Changes to an antibody Fv directed at a YlxR family protein

The target is a YlxR family protein from Bacillota.

Target sequence: MLPNRMCMVCRTRKPKGELIRIVKNKSGEISLDKTGKLDGRGAYICKDKACIDKLLKTKALNKSYHINVSQEVYENILNEIK

Starting Fv, with each chain numbered sequentially: VH: QVQLVQSGAEVKKPGSSVKVSCKASGYNSNKYLIHWVRQAPGQGLEWMGWISPLNDITQYNEKFKGRVTITADKSTSTAYMELSSLRSEDTAVYYCARRHKKVRYWGQGTTVTVSS VL: DIQMTQSPSSLSASVGDRVTITCKASQNIDNYLAWYQQKPGKAPKSLISSASNLVSGVPSRFSGSGSGTDFTLTISSLQPEDFATYFCQQTLDLHLTFGQGTKVEIK

Folding the sequences together gives this model.
């Protein structure tokens, strides 16, 4: 049974497996965590188009991690919500 | 290899519309955003907007509000940019572009000429 | 929006010269900057990614440096095929913005 996590955009809590996980590792690198096993500080977002659109427009990851987050990271997130 | 092949040159009258196509060739062509960028004669590059082909999310440059529509057909790996209410200032080469890793690849460009 | 300002807008140089082009961002963009070469009638071609990373297949006479707001493209020994227009682009935002370009002409 996977624990619940909160979507950083809509604030809805869901089982961890239903969310996209973004991770910031100790080196400060931000990446998409497809396996759920990468070490680091996690942030979670729904796979819903509305949540992803708002993430992009507000640059929510930049705010959450307090650093610039590149367009590459945001593009990779878009590729995961098929 | 990432390749983007665009439709051919167009000559249009003011007030009409143009629709330029951009076909990604090879595998995995739907995975990345397709950007549209134009270049007027002797001018720099001007971003028009992007689409995510997988989910149809778009973003447009406010300069073109209401005149540009970007779409994608996943089954043919083709993106389209339609510009309406054409003016002489819209005479330009129109490019599609797509990132793979940290490198951006560009279509060959489509010349659109708007004249009486 | 992040504005990109290049200088100079054009320059004249001879084969073998060292050429330096600068690019300024209106805000800190860390190393999220790309450089492109564009020849007349052709699409832009990627030269440098992440401010300093040479794209595969690009000659080693091209180099990029800088971070934050100030960036430089250097051609250490100009060759005949390098006469072109060069653009910088911030790669931080999905709203793409480009420098206005620097035309490198033969003296």

All structures and all differences in binding described here come from computation, not from experiment.

1. Heavy Y32F is predicted to bind better than the starting design and becomes the parent sequence. In CDR-H1, Tyr32 only grazes target Asn79, whereas phenylalanine rests against it, so losing the hydroxyl may let the ring settle closer. The backbone hydrogen bond to Asn79 passes from heavy Lys31 to heavy Leu33, and heavy His35 gains a hydrogen bond to target Glu75.

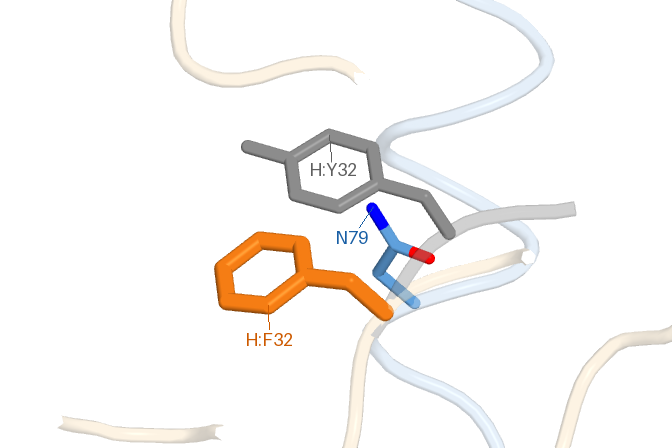
Heavy Y32F beside target Asn79, with the old side chain gray, the new one orange and target residues blue, as in all close-ups. The close-ups each come from a single predicted structure, whose polar contacts are dashed; only those that persist from model to model count as bonds in the text.

2. With heavy S52Y + light D93E, predicted affinity falls sharply, and the parent sequence is kept. In CDR-H2, Ser52 hydrogen-bonds to the backbone of target Leu78; tyrosine instead leans on Leu78 and bonds to target Asn79, while heavy Phe32 and Leu33 lose their hold on Asn79. In CDR-L3, the longer glutamate gives up the salt bridge that Asp93 makes with target Lys59 and its backbone bond to target Gln71. This mutant cannot show which change is responsible.

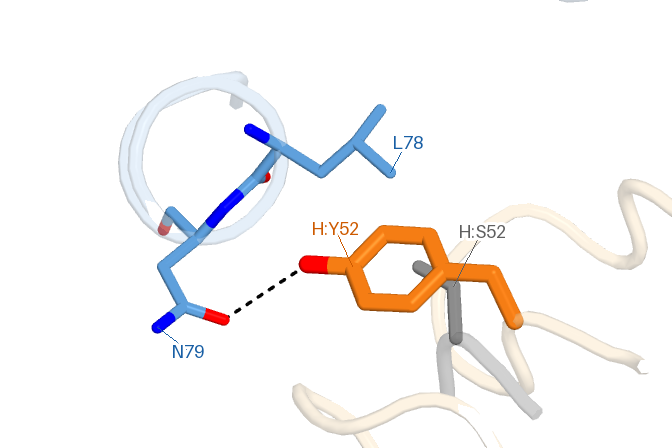
Heavy S52Y with target Leu78 and Asn79.

3. Heavy K102G is predicted to be harmless but no improvement, and is not retained. The CDR-H3 lysine forms a salt bridge with target Glu72, which glycine replaces with a backbone hydrogen bond. Heavy Arg99 also loses its salt bridge to Glu72, while gaining a hydrogen bond to target Gln71. Pairing the charge of Glu72 therefore seems dispensable.

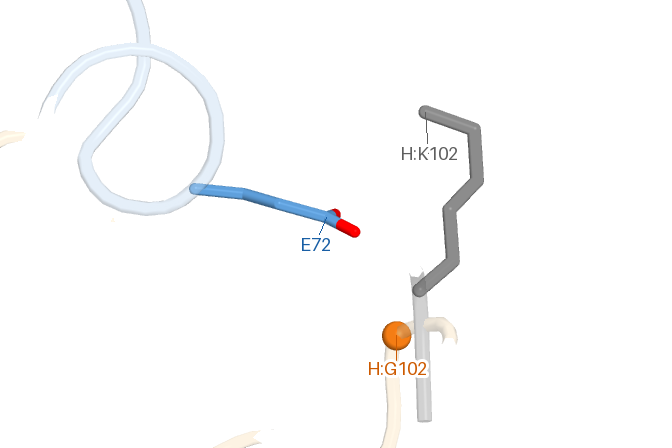
Heavy K102G with target Glu72.

4. Heavy R99H + light Q90H is far inferior by the score and is discarded. Arg99, in CDR-H3, forms salt bridges with target Glu72 and Glu75 and hydrogen-bonds to target Asn76. Histidine, shorter and mostly uncharged, still touches both glutamates but makes none of these bonds. Light position 90, in CDR-L3, only brushes target Gln71 with either side chain. Loss of the arginine's bonds is a plausible cause, although the two changes are not separated.

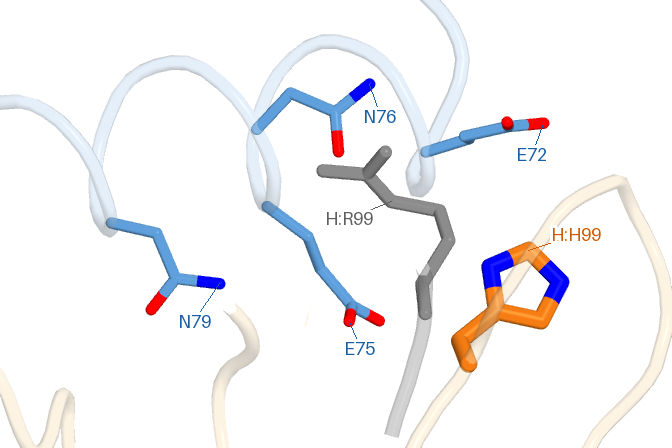
Heavy R99H with target Glu72, Glu75, Asn76 and Asn79.

5. Heavy S52Y + heavy H100D is predicted to stabilize the complex, and both changes enter the parent sequence. Here Tyr52 keeps the serine's hydrogen bond to the backbone of target Leu78 and lays its ring across target Ile52 and Leu78, a hydrophobic surface suited to an aromatic group. In CDR-H3, His100 has no lasting contact, and aspartate only skims target Asn76 and Asn79. The contacts point to the tyrosine, but it also appears in mutant 2, so its effect may depend on the accompanying change.

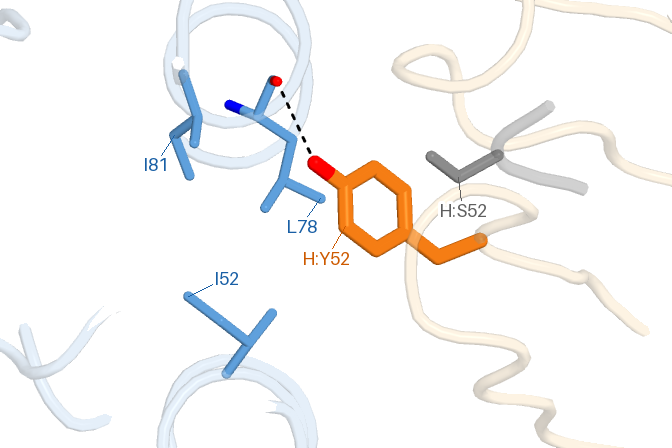
Heavy S52Y with target Ile52, Leu78 and Ile81.

6. Heavy N55D + heavy R104L is predicted to bind much worse and is set aside. Asn55, in CDR-H2, lies against target Lys49, and aspartate scarcely reaches that lysine despite its complementary charge. Arg104, in CDR-H3, hydrogen-bonds to target Gln71 and forms a salt bridge with target Glu75; leucine can do neither and leaves the interface. Heavy Tyr52 also loses its bond to target Leu78. Either change could contribute.

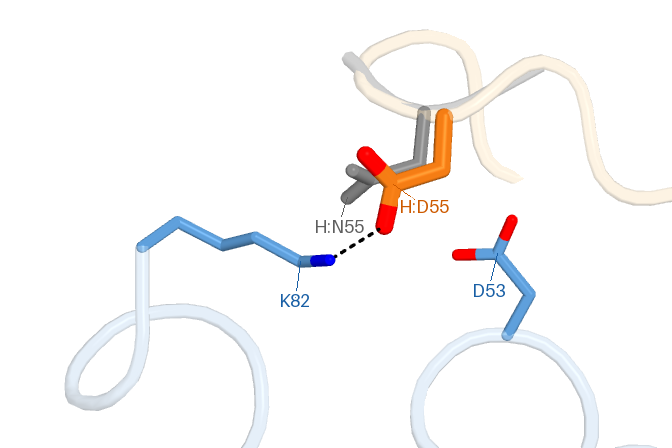
Heavy N55D with target Asp53 and Lys82, the old binder superimposed on the new pose.

7. Heavy K31H leaves predicted affinity about level, and the parent sequence stands. Both side chains at this CDR-H1 position hydrogen-bond to the backbone of target Ile81. Lysine also lies along target Asn79, whereas histidine lies against Ile81, apparently an even exchange.

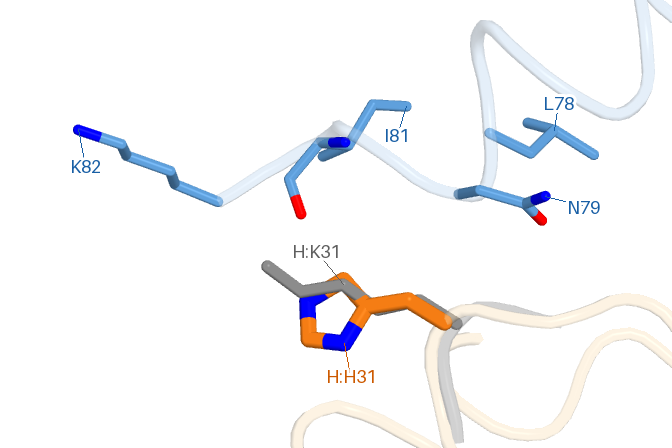
Heavy K31H with target Leu78, Asn79, Ile81 and Lys82.

8. Light L92D is predicted to be very harmful and is dropped. Leu92, in CDR-L3, rests on target Asn68 and makes backbone hydrogen bonds to target Lys59 and Gln71. Aspartate keeps the Gln71 bond and hydrogen-bonds to Asn68, but loses the packing and the Lys59 bond. Farther away, heavy Arg99 loses its salt bridge to target Glu75. One new hydrogen bond probably cannot repay the cost of a carboxylate where a nonpolar side chain fits.

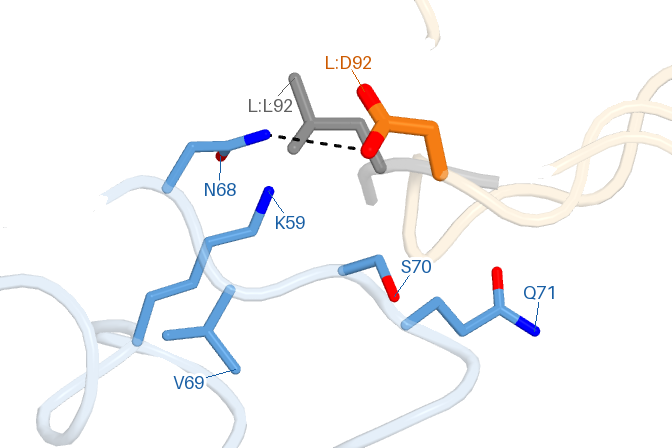
Light L92D with target Lys59, Asn68, Val69, Ser70 and Gln71.

9. Predicted affinity rises with heavy N55F, which is carried into the parent sequence. Asparagine touches only target Lys49, while phenylalanine spreads over target Lys47, Asp48, Lys49 and Ile52, where a loop runs into a helix. Although this patch is mostly charged, the carbon chains of the lysines and the isoleucine offer nonpolar surface, and covering it likely explains the gain. Next door, heavy Leu54 regains contact with target Ile81.

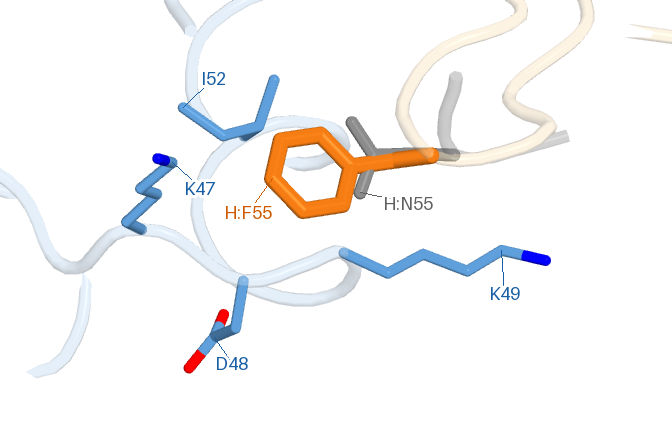
Heavy N55F with target Lys47, Asp48, Lys49 and Ile52.

10. Heavy L33Y is predicted to destabilize the complex severely and is not kept. Leu33, in CDR-H1, makes a backbone hydrogen bond to target Asn79. Tyrosine bonds through its backbone to target Glu75 instead and presses against that residue and target Leu56. Meanwhile, heavy Phe32 loses target Asn79, heavy His35 loses Glu75, and heavy Tyr52 loses target Ile52. The rigid ring seems too bulky for this site, gaining contacts at its neighbors' expense.

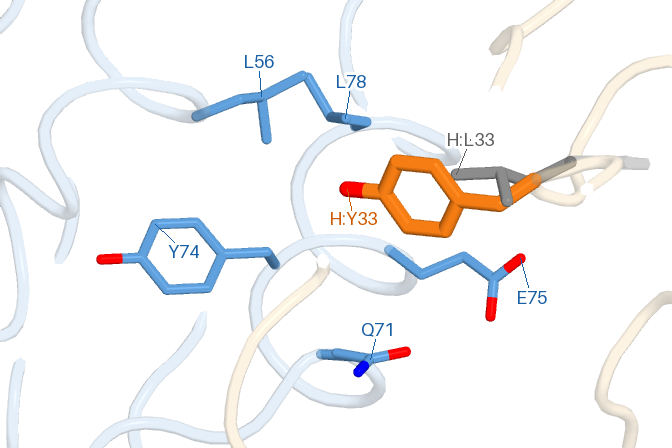
Heavy L33Y with target Leu56, Gln71, Tyr74, Glu75 and Leu78, the old binder superimposed on the new pose.

11. Light S49V is predicted to be neutral and is not adopted. This framework serine is only marginally in contact with target Glu72, and valine has no persistent contact, so little appears to be at stake.

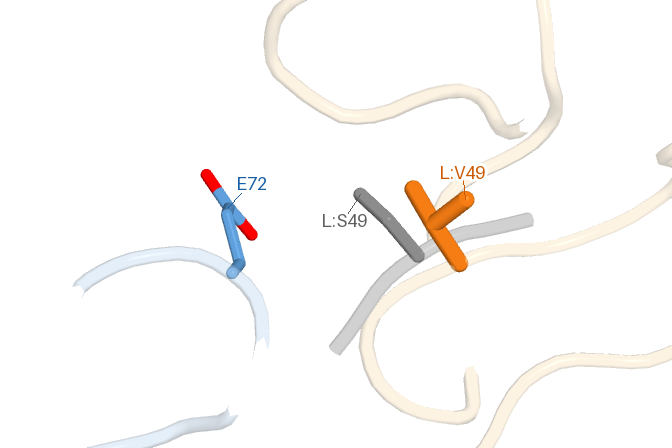
Light S49V with target Glu72.

12. Heavy N28T + light D30L is on a par with the parent sequence by the score, and neither change is retained. Heavy Asn28, in CDR-H1, loses a faint contact with target Lys82. Light Asp30, in CDR-L1, hydrogen-bonds to target Asn68, which leucine merely grazes. That bond seems to contribute little, perhaps because water can take its place.

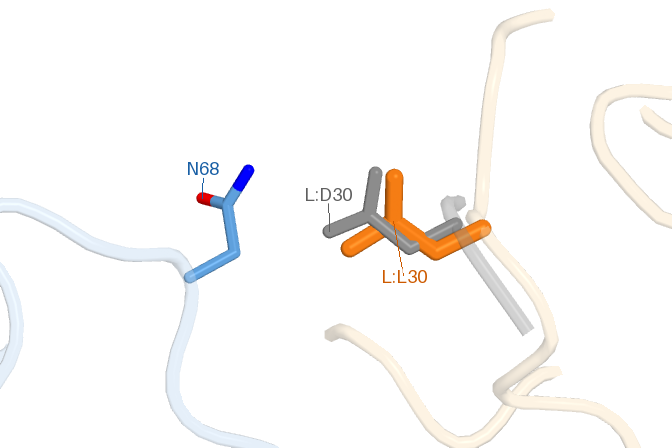
Light D30L with target Asn68.

13. Light S50L is predicted to bind about as well as the parent sequence, which stays in place. In CDR-L2, serine hardly reaches target Glu72, while leucine sits against it. A nonpolar side chain cannot pair with the carboxylate, which may be why the added contact brings no clear gain.

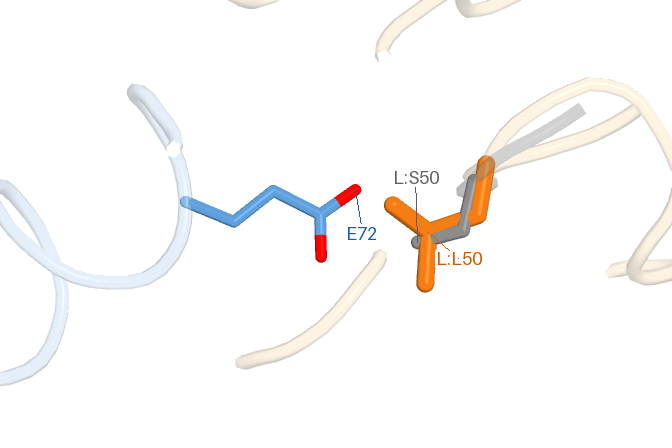
Light S50L with target Glu72.

14. Predicted affinity falls with heavy R104A, so the arginine stays. Alanine makes neither the hydrogen bond to target Gln71 nor the salt bridge to target Glu75, and heavy Arg99 loses its own bonds to both. This single change suggests that Arg104 helps hold a shared polar network together, and that its removal accounts for at least part of the loss in mutant 6.

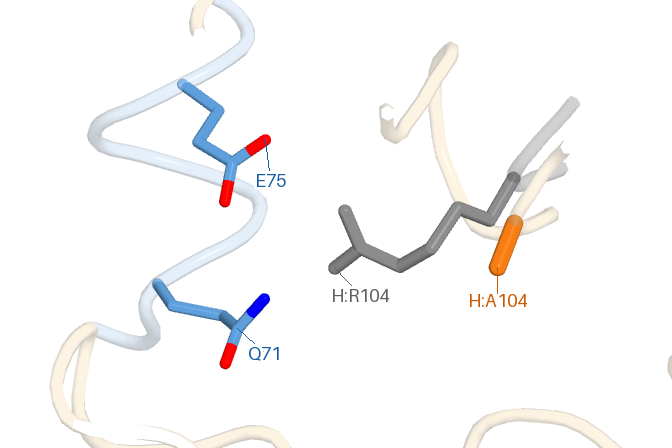
Heavy R104A with target Gln71 and Glu75.

15. Heavy L33M + light D30I is predicted to make no appreciable difference and is not carried forward. Methionine preserves the backbone bond from heavy position 33 to target Asn79 and adds contact with target Glu75; its flexible chain presumably fits where tyrosine does not. Light Ile30 trades the aspartate's hydrogen bond to target Asn68 for packing against it, again suggesting a tolerant position.

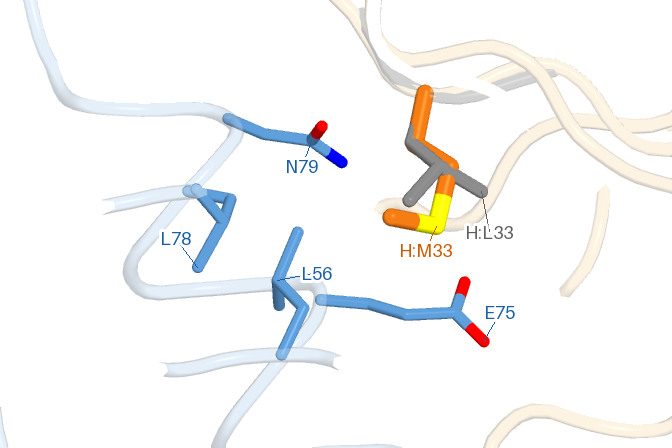
Heavy L33M with target Leu56, Glu75, Leu78 and Asn79.

16. Heavy F55H + light L94F is predicted to bind far worse and is abandoned. Histidine covers much of the same patch as Phe55, though it hydrogen-bonds to the backbone of target Lys47 instead of packing there. In CDR-L3, Leu94 contacts target Leu56 and Glu75, while phenylalanine leaves Glu75 and reaches target Leu56, Lys59, Gln71 and Tyr74. Heavy Arg99 loses its bonds to Gln71 and Glu75. Crowding at light 94 or greater polarity at heavy 55 could each be the cause.

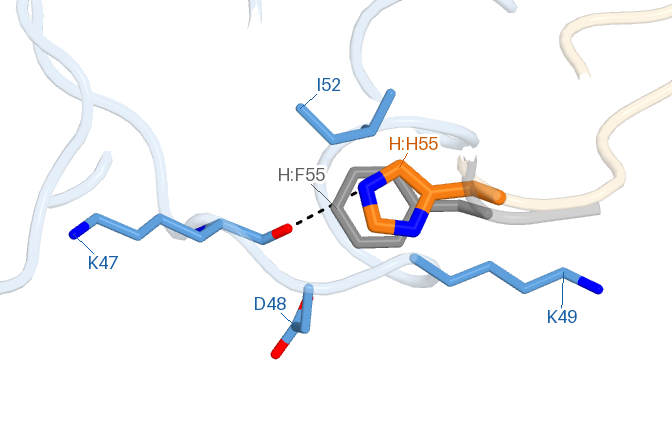
Heavy F55H with target Lys47, Asp48, Lys49 and Ile52.

17. Light D93L has essentially no effect on predicted affinity and is not retained. Leucine replaces the salt bridge to target Lys59 with packing against that lysine, and keeps the backbone bond to target Gln71. The charge thus appears dispensable, and loss of this salt bridge alone is unlikely to explain mutant 2.

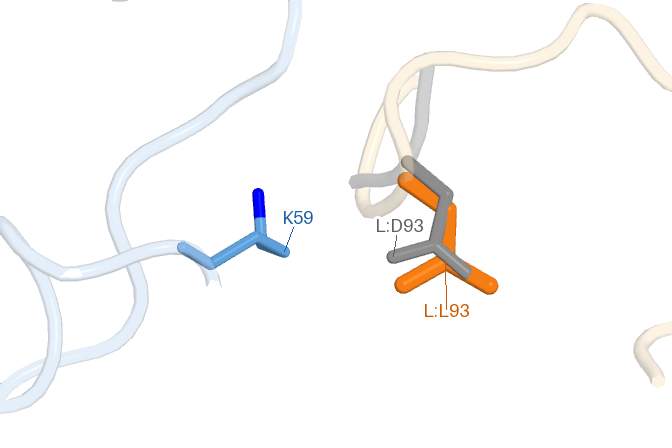
Light D93L with target Lys59.

The best design is mutant 9, which carries heavy Y32F + S52Y + N55F + H100D with an unchanged light chain. It is predicted to bind far better than the starting Fv, and its interface is modelled with confidence.

Final sequence: VH: QVQLVQSGAEVKKPGSSVKVSCKASGYNSNKFLIHWVRQAPGQGLEWMGWIYPLFDITQYNEKFKGRVTITADKSTSTAYMELSSLRSEDTAVYYCARRDKKVRYWGQGTTVTVSS VL: DIQMTQSPSSLSASVGDRVTITCKASQNIDNYLAWYQQKPGKAPKSLISSASNLVSGVPSRFSGSGSGTDFTLTISSLQPEDFATYFCQQTLDLHLTFGQGTKVEIK

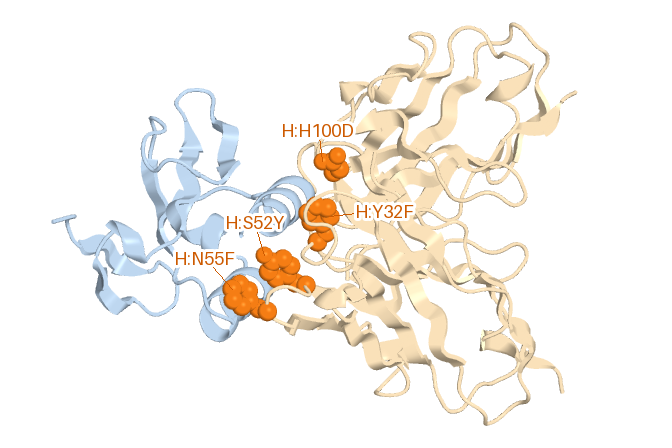
The final complex, with the target pale blue, the binder pale orange and side chains that differ from the start shown as orange spheres.

Against this target, the predictions favor aromatic heavy-chain residues around a polar center. Phenylalanine suits heavy 32, against target Asn79, and heavy 55, over target Lys47 to Lys49 and Ile52. Tyrosine at heavy 52 covers target Ile52 and Leu78, though it is favored only in combination with heavy Asp100. At the center, target Gln71 and Glu75 are best served by arginines at heavy 99 and 104, with the evidence more direct for 104, while the CDR-L3 backbone also bonds to Gln71. Heavy 33 favors leucine or a similarly flexible nonpolar residue, and light 92 favors leucine against target Asn68.

The predictions argue against tyrosine at heavy 33, aspartate at light 92 and removal of either arginine. Aspartate or histidine at heavy 55, glutamate at light 93, histidine at light 90 and phenylalanine at light 94 are suspect, but are seen only in paired changes. Heavy 28, 31 and 102 and light 30, 49 and 50 tolerate the replacements tried, and salt bridges to target Glu72 and Lys59 appear optional.